The site on the bacterial motility quorum-sensing regulator MqsR poses a mixed chemical problem. A helix displays aromatic and aliphatic side chains, while the neighboring strands carry charged and polar ones. A binder has to cover the greasy surface without leaving polar groups stranded, cut off from both water and partners.

Target sequence: MDEIKTVVARLGKMAFTQTALFNSLAMGLSADEAVGVILTLSRGMFYKSMTTHADHTLWQDVYHAPCRNGLTAYVKMTLRNGAVIIQFKEK

Starting binder, a 72-residue minibinder: QSPIQQFIDLANSPDFQKKFGKDPKYRKALKKIADAYKAAGGDPKLEAKVRKLMREAVKEFPDRNDPDNFNQ

Backbone model:
């Protein structure tokens, strides 16, 4: 959790994949709002950890995060070096 | 700035234009979104339709980093 927030605080929207960034905008959040959702994630928002379909050694954490626009975001991030927001979309 | 406008600006940015600007599907999808946004004129019901177009367009963008890709 803290490592991902550190990376996102430093990189902002550049910590998102292209797909994650476009989908956050498509659900009605500005880039700054999407970054803010990551920076305010809490342990209570945690949903699950999972591996990728292609590689069961690559772990991903999933959160369900309430947003200011009333929607809930499905947020998926990697646990590997260079933490990245790989999914950010309407739940 | 509206998330819809940010989407359009991002898609028109130099990095994305360099990568995808020659793709006719990308151009067509972006034009469709921009035209629909202008036509919506701030109407929330019409902007919801624009956001649906945006979600559909993202599926047509070349996607190198889909971690849920089942075709690997």
């Amino acid at each position: 959790m803290d490592e991902i927030k550190t990376v996102v605080a430093r990189l902002g929207k550049m910590a998102f994949t292209q797909t994650a960034l476009f989908n956050s905008l498509a659900m009605g959040l500005s880039a700054d709002e999407a970054v803010g959702v990551i920076l305010t994630l809490s342990r209570g928002m945690f949903y699950k950890s999972m591996t990728t379909h292609a590689d069961h050694t690559l772990w991903q954490d999933v959160y369900h995060a309430p947003c200011r626009n009333g929607l809930t975001a499905y947020v998926k991030m990697t646990l590997r070096n260079g933490a990245v927001i790989i999914q950010f979309k309407e739940k | 700035q509206s998330p819809i406008q940010q989407f359009i600006d991002l898609a028109n940015s130099p990095d994305f234009q360099k990568k995808f600007g020659k793709d006719p599907k990308y151009r067509k999808a972006l034009k469709k979104i921009a035209d629909a946004y202008k036509a919506a004129g701030g109407d929330p019901k019409l902007e919801a339709k624009v956001r649906k177009l945006m979600r559909e367009a993202v599926k047509e963008f070349p996607d190198r980093n889909d971690p849920d890709n089942f075709n690997q």

All structures here are computed, and the effect of each edit is inferred from the predicted interface rather than measured.

The starting binder lays helices 1, 2 and 4 against the target helix bearing Phe22, Leu25 and Ala26, and its C-terminal loop reaches the strands. Each mutant is made from, and compared with, the best design so far, called the baseline.

M54F/D63A edits binder helix 4, where Met54 rests on target Ala26 and Asp63 grazes target Thr19. The mutant ranks worse. Phe54 reaches target Leu25 as well as Ala26, and Ala63 meets target Phe22, but the binder shifts and helix 1 loses some packing. The new contacts may come at the expense of better ones.

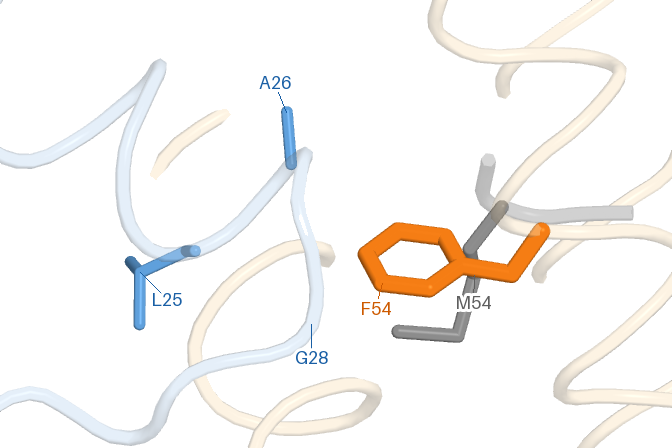
M54F beside target Leu25, Ala26 and Gly28, with the old side chain gray, the new one orange and target residues blue. Only one of the repeated predictions is pictured each time, with dashes for its possible hydrogen bonds; the text counts only contacts that most of the models share.

Q6L/A11V changes helix 1. Binder Gln6 lies against target Leu25 and Ser30 and hydrogen-bonds to the backbone of Ala31, while binder Ala11 touches target Phe22. The pair is predicted to impair binding severely. No reliable placement emerges, so the reasons are inferences: leucine cannot supply the hydrogen bond, and branched valine may crowd the ring.

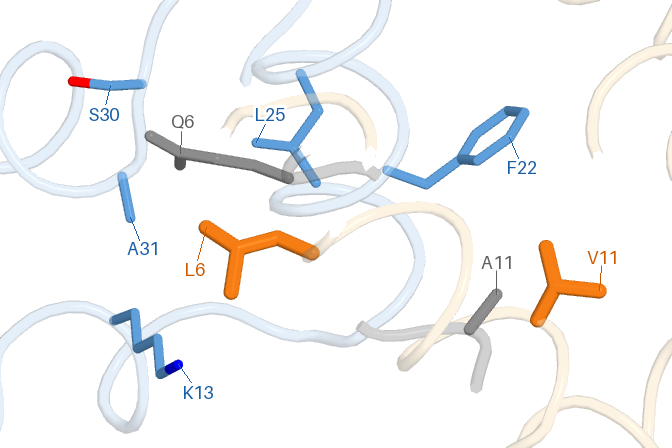
Q6L/A11V with target Phe22, Leu25, Ser30 and Ala31.

In F7V/D68N, the binder gives up Phe7, which covers target Phe22 and Leu25, and Asp68, which forms a salt bridge with target Lys76 and a hydrogen bond with Gln87. This is computed to be highly unfavorable, and the binder's position becomes uncertain. Lost hydrophobic bulk, lost charge or both could be responsible.

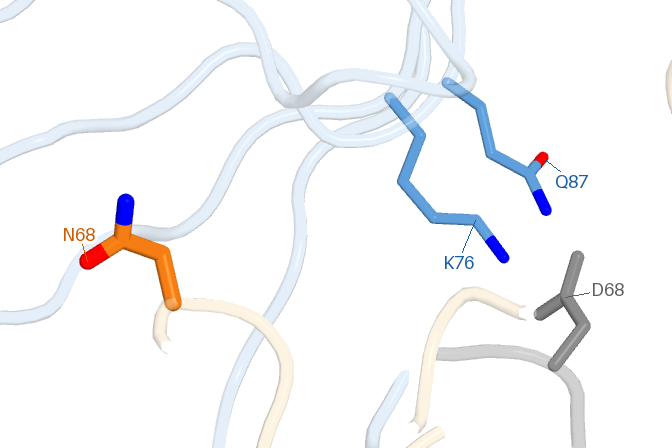
D68N laid onto the baseline pose, near target Lys76 and Gln87.

R64A/N69D replaces binder Arg64, which has no consistent partner, and Asn69, which brushes target His53. The ranking hardly moves. Asp69 forms salt bridges with target Lys76 and Lys89 and a hydrogen bond with Gln87. Binder Asp66 also pairs with that Lys76, but Asp68 loses its bridge and Phe16 leaves target Gln18. The loop seems mostly to redistribute its interactions, and exposed charge pairs often add little because water competes for them.

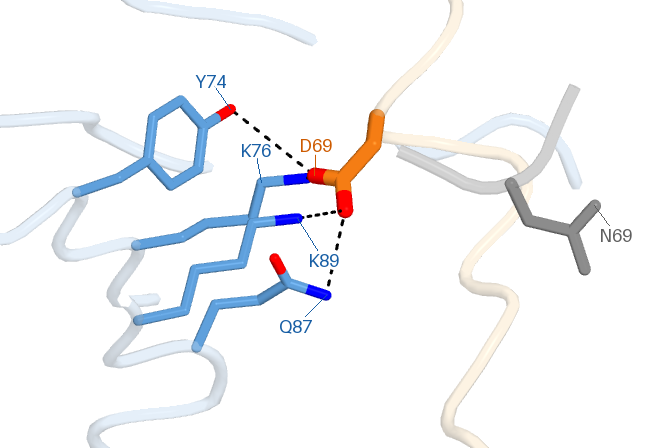
N69D among target Tyr74, Lys76, Gln87 and Lys89.

A11S/V58Y alters two binder residues that both touch target Phe22. It is expected to reduce affinity. Tyr58 stays on the ring, whereas Ser11 makes no lasting contact. A hydroxyl may suit this nonpolar spot poorly, although the bulk of tyrosine could also contribute.

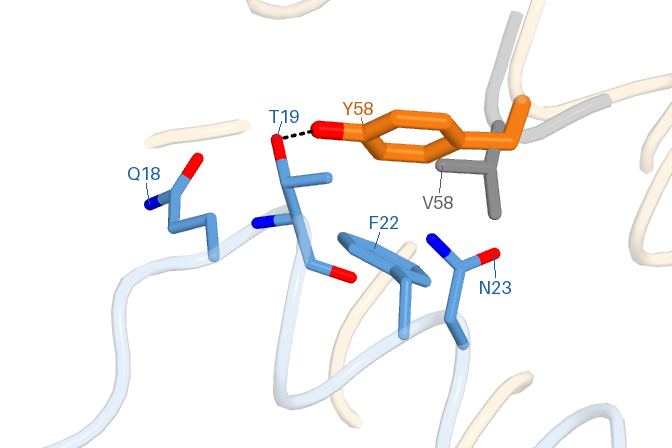
V58Y with target Gln18, Thr19, Phe22 and Asn23.

Q6L/D63K again removes the binder glutamine that bonds to target Ala31, and reverses the charge of Asp63, at the fringe of target Thr19. The result ranks worse. Leu6 retains only target Leu25, Lys63 finds no partner, and in the shifted pose binder Asp68 loses its salt bridge. The missing backbone hydrogen bond is a plausible cost shared by both Q6L mutants.

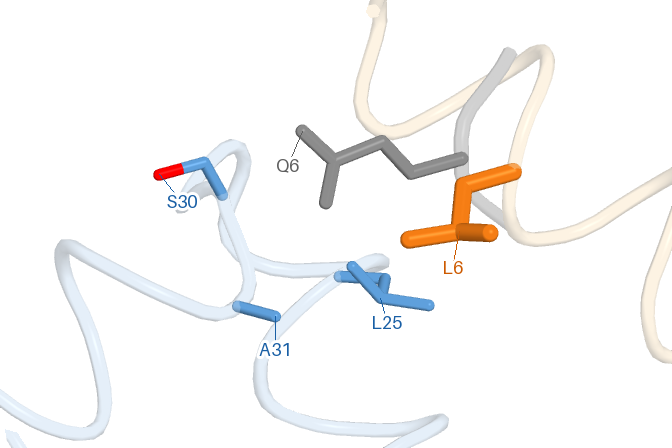
Q6L next to target Leu25, Ser30 and Ala31.

V58M/F70S exchanges binder Val58, on target Phe22, and binder Phe70, on target His53. The change is computed to be unfavorable. Met58 spreads over target Phe22, Asn23 and Ala26, but Ser70 disengages, the binder moves and its Asp68 bridge breaks. Wider helix packing may fail to repay a looser loop.

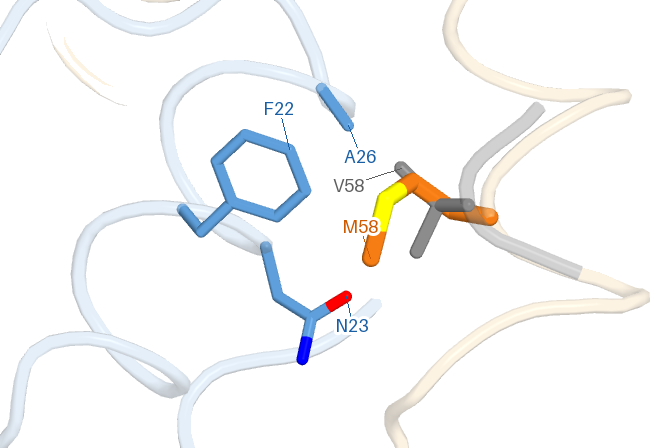
V58M with target Phe22, Asn23 and Ala26.

V58Q/D63Q puts glutamines in place of binder Val58, against target Phe22, and Asp63, just within reach of target Thr19. Predicted binding is essentially unchanged. Gln58 covers the same residues that methionine did, and Gln63 skims target Lys89. As the pose adjusts, binder Pro62 settles on target Thr19 and Phe22 while binder Ala11 and Phe61 leave the ring, so gains and losses may cancel.

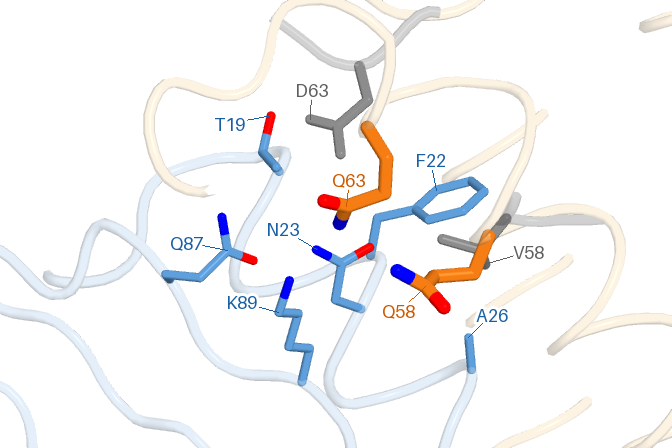
V58Q/D63Q with target Thr19, Phe22, Asn23, Ala26 and Lys89.

M54F/D68I swaps the binder methionine on target Ala26 and the aspartate that engages target Lys76 and Gln87. This mutant ranks far worse and has no dependable pose. Isoleucine cannot replace those polar bonds, and a rigid ring may fit position 54 poorly, but the two effects cannot be separated.

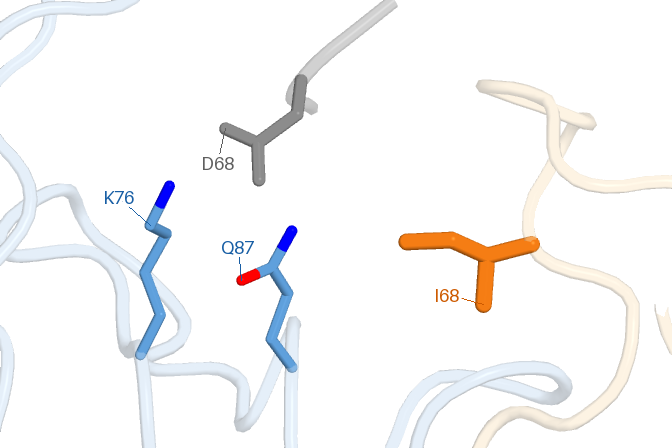
D68I laid onto the baseline pose, beside target Lys76 and Gln87.

Q6V/F16Q edits binder Gln6, the partner of the target Ala31 backbone, and Phe16 in helix 2, which leans on target Gln18 and Phe22. Affinity is expected to fall sharply. The complex cannot be modelled with confidence, perhaps because a hydrogen bond and a hydrophobic contact are removed together.

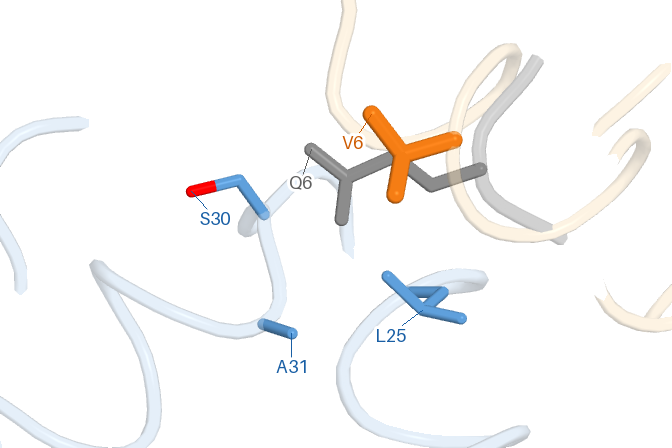
Q6V laid onto the baseline pose, with target Leu25, Ser30 and Ala31.

A11E/R64M changes binder Ala11, next to target Phe22, and the unengaged Arg64. The computed effect is strongly unfavorable. With no trustworthy pose there are no contacts to explain it, though a carboxylate would be costly to bury against an aromatic ring. Every mutant that enlarges Ala11 has fared worse, always alongside another edit.

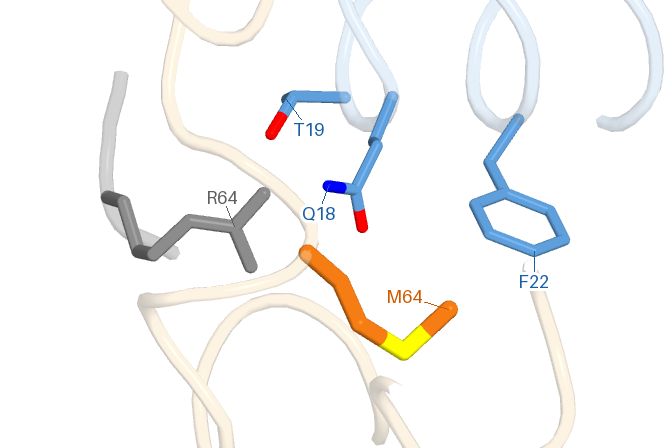
R64M laid onto the baseline pose, with target Gln18, Thr19 and Phe22.

L10Y/D68Y introduces tyrosines at binder Leu10, which contacts target Leu21 and Phe22, and Asp68, the partner of target Lys76 and Gln87. It ranks about level with the baseline. In a shifted pose, Tyr10 keeps the leucine's contacts and adds target Gln18, while Tyr68 holds on to nothing. Either the added packing offsets the lost salt bridge, or that bridge is worth little.

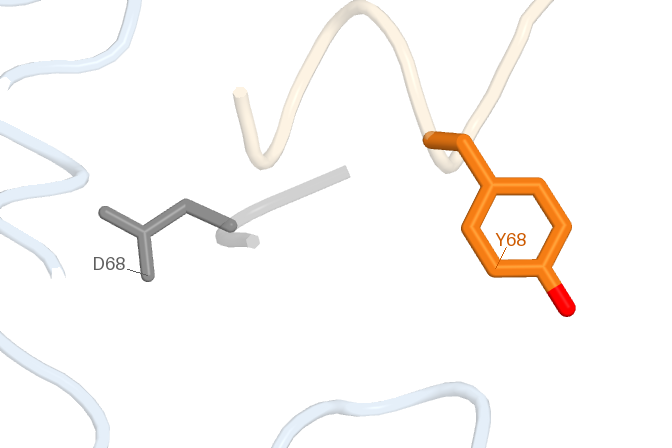
D68Y, with no target residue close enough to be drawn.

P62I/D66A replaces binder Pro62 in helix 4, which lacks a stable contact, and Asp66 in the loop, which brushes target Gln87. The pair is predicted to improve binding. Ile62 sits on target Thr19 and Phe22, and Ala66 lightly meets Thr19. The binder shifts, its Phe61 leaving the ring and its Asp68 bridge opening. Isoleucine plausibly gives better hydrophobic cover, and removing proline may steady the helix, but D66A could share the credit. Both edits are carried into the new baseline.

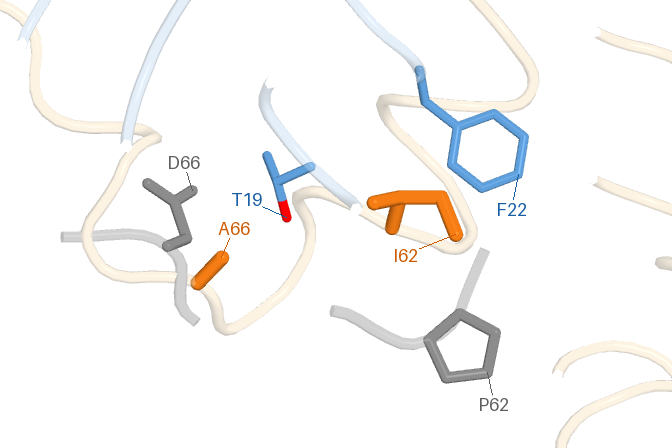
P62I/D66A with target Thr19 and Phe22.

On this baseline, K19N/R55F alters binder Lys19, in marginal contact with target Gln18, and Arg55, which lies on target Ala26. The mutant ranks worse. Asn19 has no regular partner, and Phe55 only grazes target Asn23 and Ala26. A flexible, positive side chain may suit position 55 better, since target Glu90 is nearby, though shortening Lys19 may also matter.

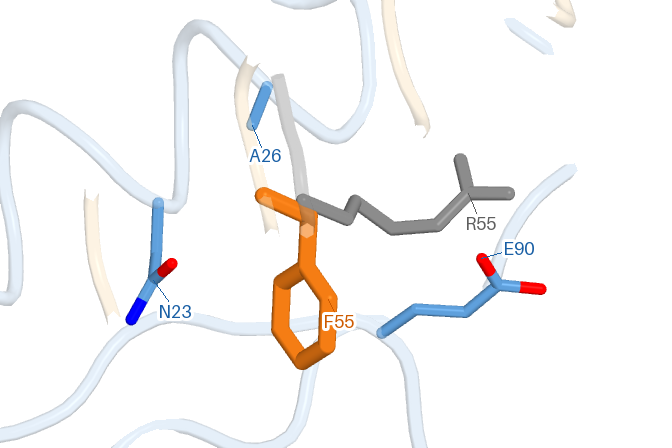
R55F near target Asn23, Ala26 and Glu90.

R55K/D68I changes the same binder arginine on target Ala26, together with Asp68, which now simply rests against target Gln87. Little change in affinity is expected. Lys55 keeps the packing and adds a salt bridge to target Glu90. Ile68 loses touch, while binder Phe70 gains target Gln60 and Ile86. D68I is tolerated here, so the poor showing of M54F/D68I probably depends on its companion edit or background.

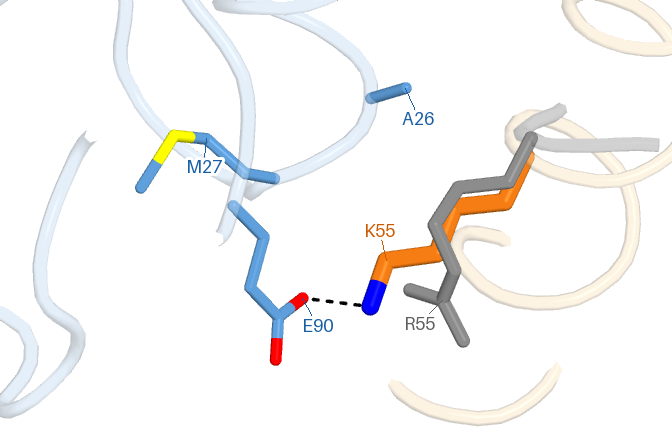
R55K with target Ala26, Met27 and Glu90.

R55K/P67Q pairs that edit over target Ala26 with one at binder Pro67, which has no persistent contact in this baseline. The combination is computed to be neutral. Lys55 again bridges to target Glu90, and Gln67 stays free. A new salt bridge evidently does not guarantee a better ranking.

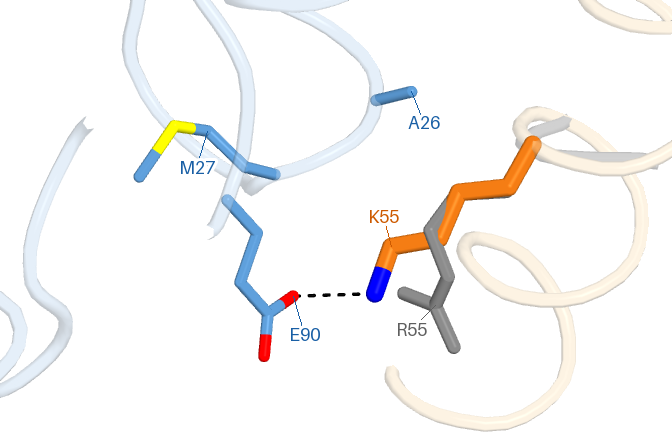
R55K in this mutant, beside target Ala26, Met27 and Glu90.

F16I/R55K edits binder Phe16, on target Gln18 and Phe22, along with Arg55, on target Ala26. It is expected to enhance affinity greatly. Ile16 keeps both partners, Lys55 bridges to target Glu90, and binder Phe70 gains target Ile86. The other R55K mutants were neutral, which points toward Ile16 or the combination, but F16I is never tested alone. A compact side chain may fit the target ring more comfortably, although the contacts do not explain so large a gain. Both edits join the baseline.

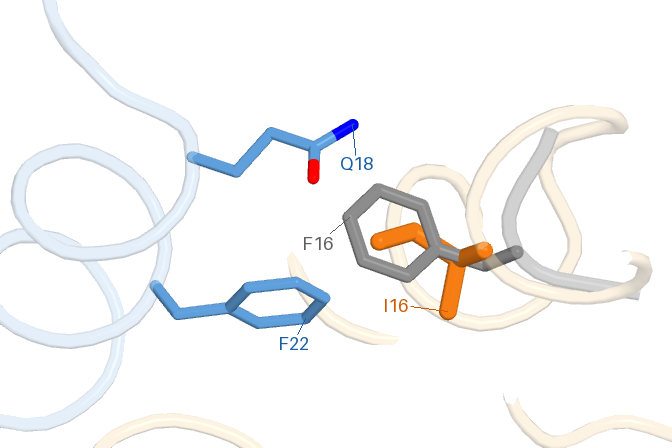
F16I with target Gln18 and Phe22.

Q1F/M54R replaces binder Gln1, which skims target Ser30, and Met54, on target Ala26. The mutant ranks far worse. Phe1 remains peripheral, while Arg54 keeps Ala26 and hydrogen-bonds to the target Leu25 backbone. The binder gains some packing on target Ala26 and Met27, but its Lys19 loses a hydrogen bond to target Gln18 and its Phe70 leaves target Ile86. Partly burying a charge may cost more than the new bond returns.

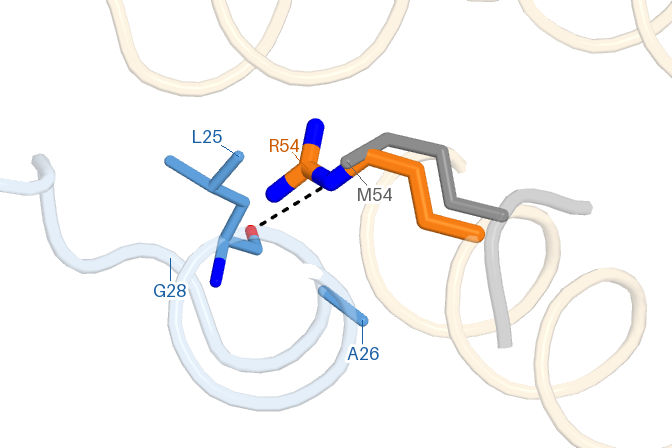
M54R beside target Leu25, Ala26 and Gly28.

The best design overall carries F16I/R55K/P62I/D66A. It ranks far better than the start, and its interface is predicted with confidence.

Final sequence: QSPIQQFIDLANSPDIQKKFGKDPKYRKALKKIADAYKAAGGDPKLEAKVRKLMKEAVKEFIDRNAPDNFNQ

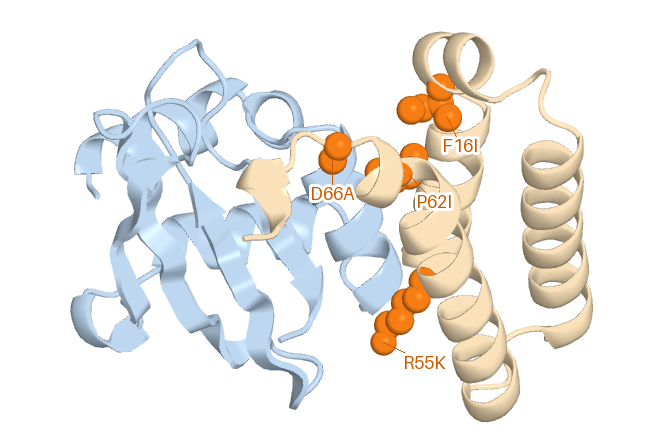
The whole final complex, with the target pale blue, the binder pale orange and the side chains that differ from the start as orange spheres.

The predictions favor a hydrophobic collar around target Phe22 and its neighbors, built from binder Phe7, Leu10, a small Ala11, Ile16, Val58 and Ile62. Tyrosine at 10 and glutamine at 58 are tolerated in the pairs tested. Beside the collar, they favor binder Gln6 for its hydrogen bond to the target Ala31 backbone, a flexible, uncharged Met54 over target Ala26, and a positive side chain at 55, where lysine reaches target Glu90. The binder's loop meets the strands through residues 69 to 72 and needs no salt bridge to target Lys76.

Because the edits come in pairs, the cautions are provisional. The predictions argue against larger or polar residues at binder position 11, aliphatic replacements for Gln6, a ring or a charge at 54, aromatics at 55 or 58, and loss of hydrophobic character or most of the side chain at 7, 16 or 70. They favor a close fit on the target helix over simply adding contacts.